User: How can a nanobody grip a mostly helical surface where greasy side chains lie among charged ones? The target is a bacterial PIN domain nuclease.

Target: MLLDSNIFIYAVLPQNDKLRNWLSKQDIAASDITRLEVLGYHQLNESDLELFQRLFAMCRIYPVTLSTIESAIQLRRQKKMTLGDSIIAATALENKESLATRNAKDFAWINGLKVIDPFTHV

Starting nanobody: QVQLQESGGGLVQAGGSLRLSCAASGSTFKNWLMTWYRQAPGKQREWVATMTSSGGTTYASSVEGRFTLSRDNAKNTVYLQMNSLKPEDTAVYYCNLLVLIREYWGQGTQVTVSS

A model of the two together, with the target as the first chain:
Amino acid sequence: MLLDSNIFIYAVLPQNDKLRNWLSKQDIAASDITRLEVLGYHQLNESDLELFQRLFAMCRIYPVTLSTIESAIQLRRQKKMTLGDSIIAATALENKESLATRNAKDFAWINGLKVIDPFTHV
Amino acid sequence: QVQLQESGGGLVQAGGSLRLSCAASGSTFKNWLMTWYRQAPGKQREWVATMTSSGGTTYASSVEGRFTLSRDNAKNTVYLQMNSLKPEDTAVYYCNLLVLIREYWGQGTQVTVSS
């Protein structure tokens, strides 16, 4: 299951124990673009940086490859998408991963992509 | 409730070997870090080695090449193979399990390396 950036952010919030309990039972993954978005945030303090680095160390990490970019190009030609959303969706399709996001409507049009809102399980 | 049990500590002569075990019981998890720490008397706890749920391993420079992490998923157990032991490896060894942001600690196992 490929997590978007927001799911990582929610997973560290004190009130989200139910989300964390559910995620701990899943095979979790992330794209390198998600690592860039989360770890590269200019206002990220050192304690949060260390916390996210430990979370990513628990994940399968998918690189952004030339194949990933070609797939993302095809998705963006079909509908308006951010660069990040197109790369994450292409990564999930390429690796046969479901996509975990709170914004399921943004991805529901993509054939062959299973989209999960983790908060429907909490 | 998750519980951790260390075992395999003991007395060994310098140059000898020991294998430590950290067995997890209770809930099972697919995403975790398992870390070995050690603490000698009067010293701060130091990081020794970490294994990820994906199988990645990292080692402190003081033990790299001498210590090796492995696991048995059927037994929910991580092993620390300690070779070429030195008197400075004498410490209580603790296992730590991190599941997302929640930490669990074992009670520790004593390792004593005589010269």

Model: It has to cover nonpolar atoms without stranding charges away from water. All structures and outcomes here are computed, and none has been checked by experiment. Numbering is sequential along each chain, not an antibody scheme.

User: The starting nanobody has no reliable docking position. What do S27N in CDR1 and L98S and L100E in CDR3 do?

Model: The mutant ranks lower. Its placement also stays uncertain, so no contacts explain the drop.

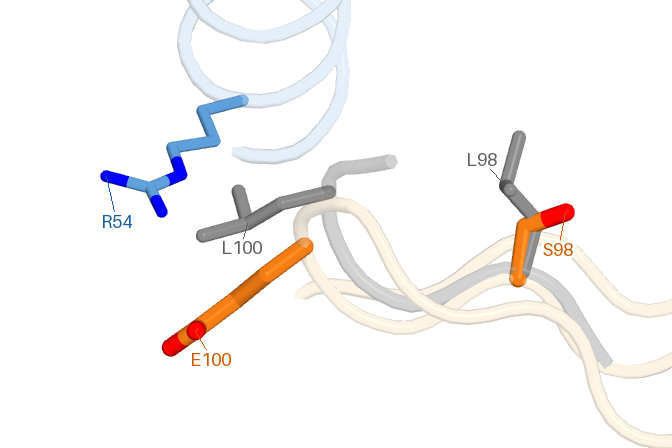
L100E and L98S near target R54, with the old binder overlaid on the new pose, old side chains gray, new ones orange and target residues blue. The close-ups each come from a single predicted structure, whose polar contacts are dashed; only those that persist from model to model count as bonds in the text.

User: What about N31G and L33R in CDR1, with S54V in CDR2?

Model: The calculation disfavors them, again without a dependable structure to show why.

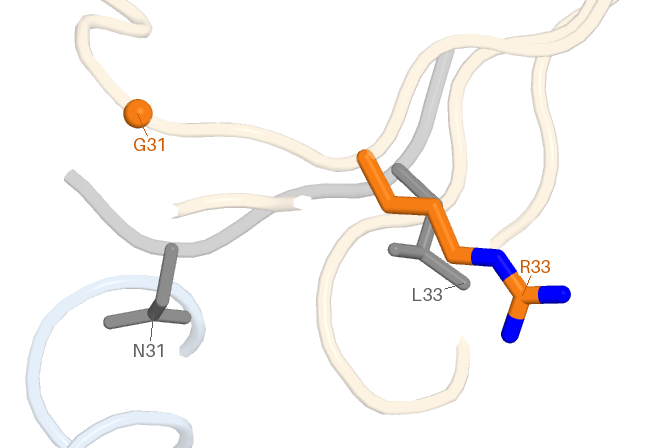
N31G and L33R, with the old binder overlaid on the new pose and no target residue close enough to draw.

User: And L33W alone?

Model: It is predicted to be beneficial, and this mutant becomes the parent sequence. A defined complex emerges, with W33 against target A57 and M58. The broad ring probably helps by covering that nonpolar patch.

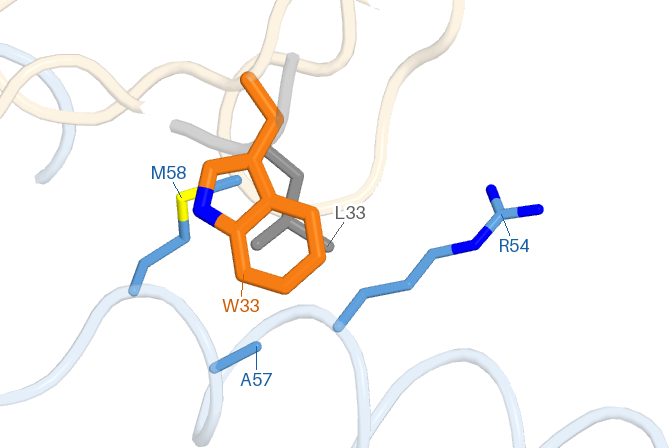
L33W with target R54, A57 and M58.

User: Next come K30H, W32Y and L100R. K30 forms a salt bridge with target D27, W32 grazes target M58, and L100 rests on target R20, L23, S24, L55 and M58.

Model: This mutant ranks far lower and no longer docks reliably. Arginine may be unwelcome among those leucines and beside target R20, though the other mutations could contribute.

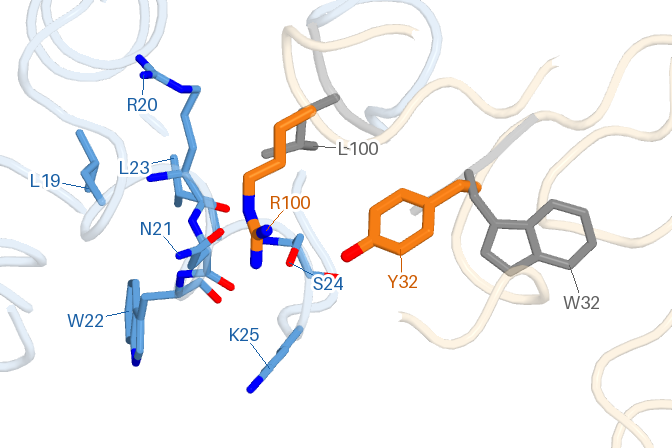
L100R and W32Y overlaid on the earlier pose, near target R20, L23 and S24.

User: Suppose W32Y comes with R102K and E103D in CDR3. R102 sits near the like charge of target R20, while E103 pairs with target R54.

Model: The set is predicted to be strongly deleterious, and the pose becomes uncertain. Both charges are conserved, so shorter reach may matter. W32Y, shared with the previous mutant, is another suspect.

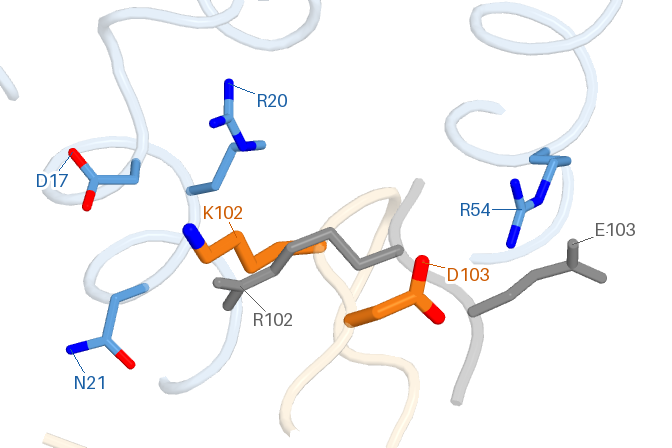
R102K and E103D with target D17, R20, N21 and R54.

User: How about K30R, L98T and R102G? L98 lies against target R54 and M58.

Model: They are heavily disfavored, leaving no trustworthy complex. Threonine offers less nonpolar surface and glycine may loosen CDR3, but the effects cannot be separated.

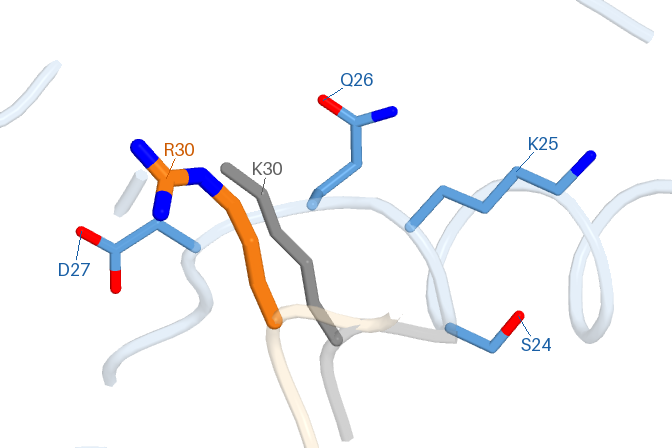
K30R with target S24, K25, Q26 and D27.

User: What of F29S, W33L and L100A? F29 brushes target S24, and the other two cover nonpolar target residues.

Model: The mutant ranks lower, with no settled placement. All three side chains shrink, plausibly leaving too little surface buried.

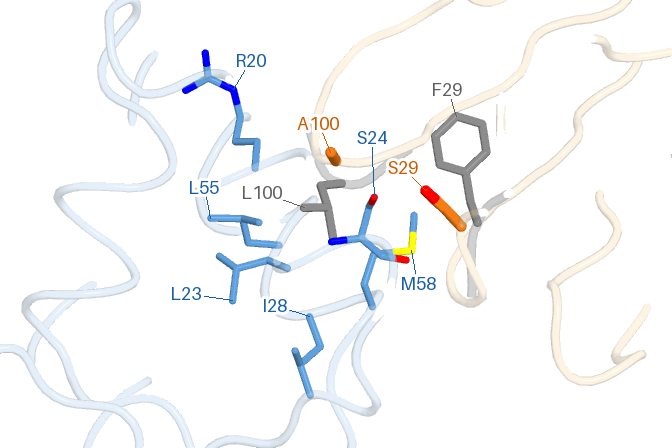
L100A and F29S overlaid on the earlier pose, near target L23, S24, L55 and M58.

User: Now W33L comes with L98D and I101L. I101 in CDR3 contacts target V12, R20, L51 and L55, and hydrogen-bonds to target R54 through backbone.

Model: This combination ranks far higher and becomes the parent sequence. D98 forms a salt bridge with target R54 while still touching M58. L101 keeps the isoleucine's neighbors and leans on target R54 in place of the hydrogen bond. L33 meets target R54, A57 and M58, and binder R102 is no longer crowded against target R20. Charge pairing and a better leucine fit may both help, and tryptophan is dispensable in this setting.

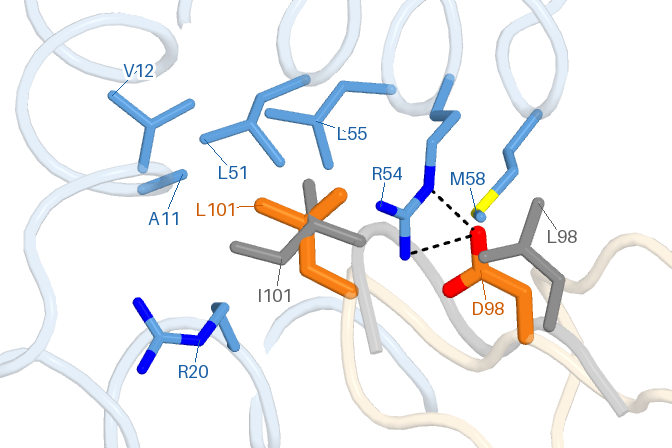
I101L and L98D with target V12, R20, L51, R54, L55 and M58.

User: What happens with F29Y, S54P and E103F? F29 skims target S24, binder S54 has no lasting contact, and E103 still pairs with target R54.

Model: The calculation favors them, and all three enter the parent sequence. P54 now rests on target M58, and binder T52 reaches target A57. Y29 and F103 touch the target only lightly, and binder K30 loses contact with target Q26. A closer CDR2 fit may explain the gain, while D98 perhaps makes the E103 salt bridge expendable.

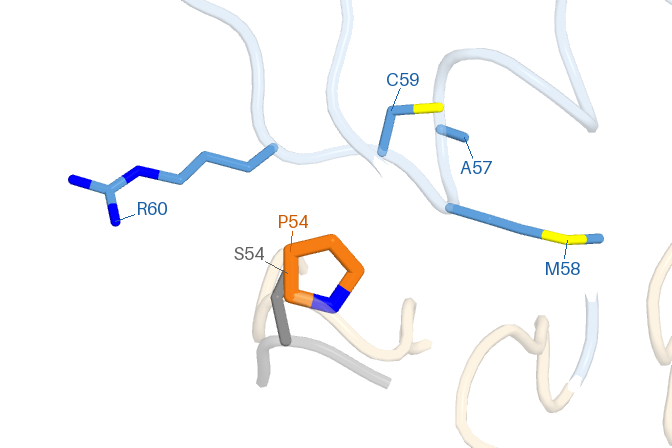
S54P with target A57, M58, C59 and R60.

User: Consider N31M, D98T and L101W. N31 hydrogen-bonds to the backbone of target L23 and Q26, D98 pairs with target R54, and L101 sits among target V12, L51 and L55.

Model: These are predicted to be highly deleterious, and the docking becomes unreliable. Methionine cannot make those side-chain hydrogen bonds, threonine lacks the charge, and tryptophan may be too bulky. Any could be responsible.

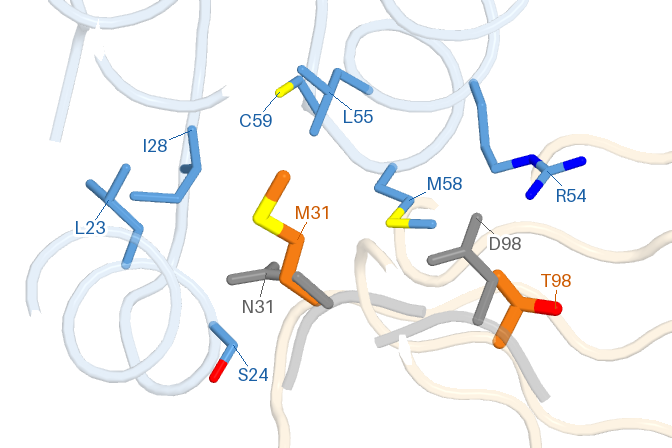
N31M and D98T with target L23, S24, I28, R54 and M58.

User: And T52S, where the CDR2 threonine touches target A57?

Model: It is predicted to be neutral, so the parent sequence keeps threonine. Serine hydrogen-bonds to the backbone of target A57, and binder F103 settles against target R54. The new contacts seem to offset the lost packing.

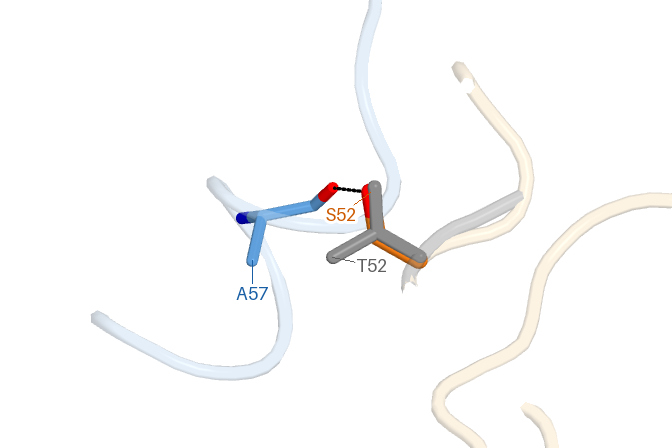
T52S with target A57.

User: What if N31M joins L33E and P54K? N31 holds the target backbone, and both L33 and P54 lie on target M58.

Model: That mutant ranks much lower. M31 finds other contacts, including target S24 and C59, but loses the asparagine's hydrogen bonds. E33 gains a salt bridge with target R54 while giving up A57 and M58, and K54 shifts to target C59. Binder L101 also leaves target R20. The new ion pair apparently cannot repay these losses.

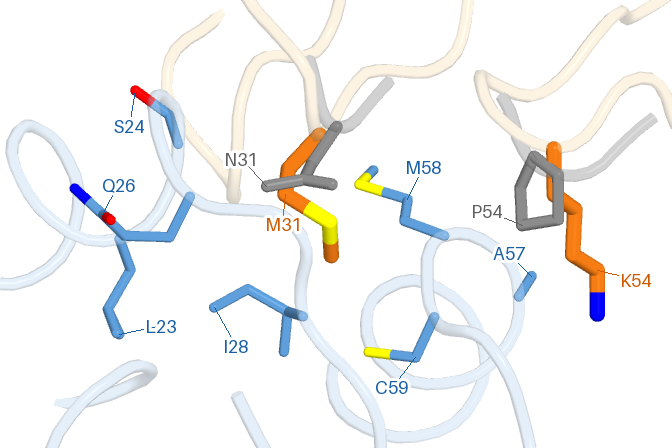
N31M and P54K with target L23, Q26, A57, M58 and C59.

User: How does K30H fare alone? The lysine touches target K25, pairs with D27 and makes a backbone hydrogen bond with S24.

Model: It is disfavored. Histidine keeps the backbone bond and touches target K25 and Q26, but the salt bridge disappears. Binder S53 and L100 gain contacts with target M58, so the likeliest cost is the shorter, mostly uncharged side chain at 30.

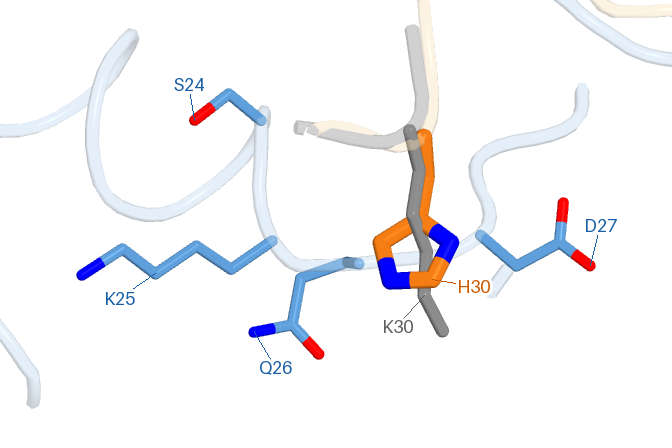
K30H with target S24, K25, Q26 and D27.

User: S53 in CDR2 only just reaches target M58. What does S53Q do?

Model: The predicted effect is strongly deleterious. Glutamine holds no stable contact, while binder K30 moves against target Q26 and D27. These changes don't explain so large a drop, though a longer side chain might disturb the loop.

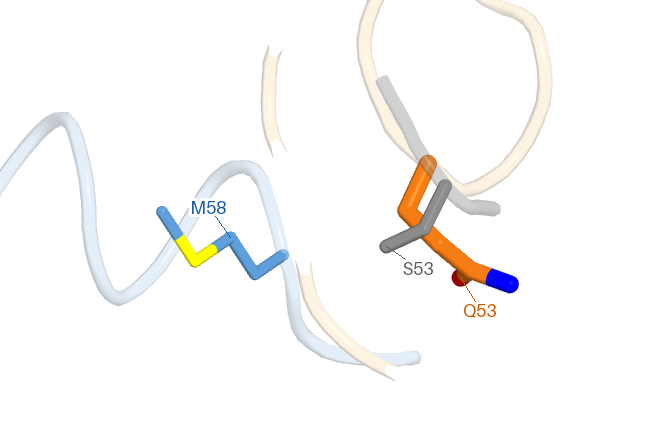
S53Q with target M58.

User: And W32P, L33G and L100F? W32 grazes target M58, L33 covers target R54, A57 and M58, and L100 meets target R20, L23 and S24.

Model: The mutant ranks far lower and cannot be placed with confidence. Proline and glycine may reshape CDR1 while removing nonpolar bulk, so phenylalanine cannot be judged separately.

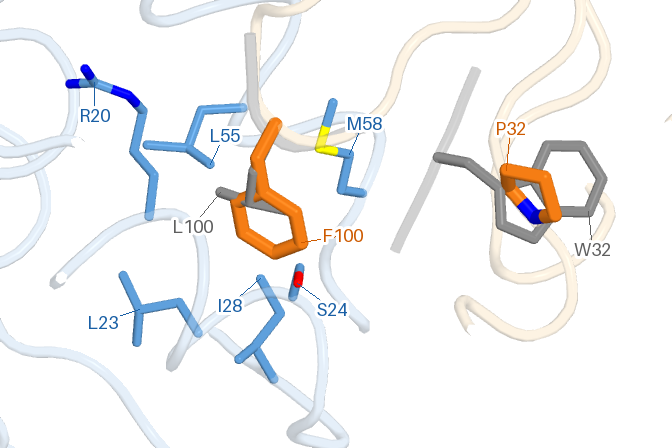
L100F and W32P with target R20, L23, S24, L55 and M58.

User: What about L101V? The leucine spans target V12, R20, L51, R54 and L55.

Model: It is sharply disfavored. Of those neighbors, valine retains only target L51, and extra contacts from binder Y29 and K30 do not compensate. Valine is probably too short for a pocket that accommodates isoleucine and leucine.

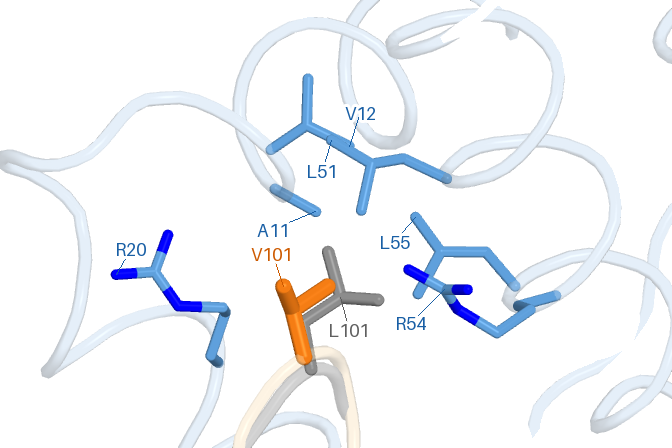
L101V with target V12, R20, L51, R54 and L55.

User: Which design comes out best overall?

Model: The one carrying F29Y, S54P, L98D, I101L and E103F, with position 33 back at leucine. It ranks far higher than the start and has a confidently predicted interface.

Final nanobody: QVQLQESGGGLVQAGGSLRLSCAASGSTYKNWLMTWYRQAPGKQREWVATMTSPGGTTYASSVEGRFTLSRDNAKNTVYLQMNSLKPEDTAVYYCNLDVLLRFYWGQGTQVTVSS

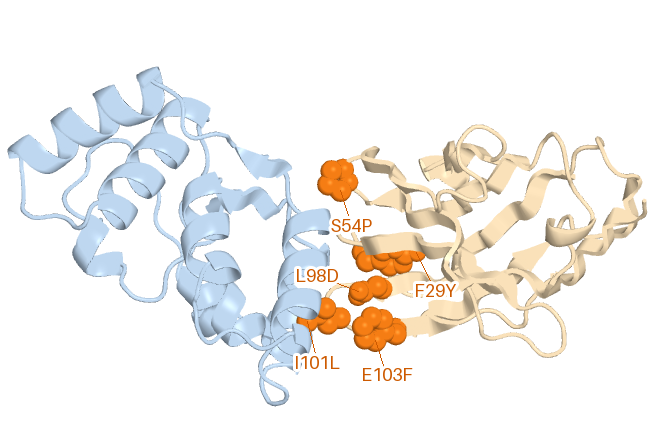
The final complex, with the target pale blue, the binder pale orange and side chains that differ from the start as orange spheres.

User: So what does this target want from a binder?

Model: The predictions favor a nonpolar center with well-placed polar partners around it. In CDR3, L101 fills the pocket at target V12, L51 and L55, L100 covers target L23, D98 pairs with target R54, and R102 hydrogen-bonds to target N21. In CDR1, K30 reaches target D27, N31 bonds to the target backbone, and a hydrophobic residue at 33 covers target A57 and M58. CDR2 adds small side chains against that same patch: threonine or serine at 52, serine at 53 and proline at 54.

Single mutations argue against valine at 101, histidine at 30 and glutamine at 53. With less certainty, since the evidence comes from combinations, the predictions also discourage charge at 33 or 100, and replacing N31 or W32.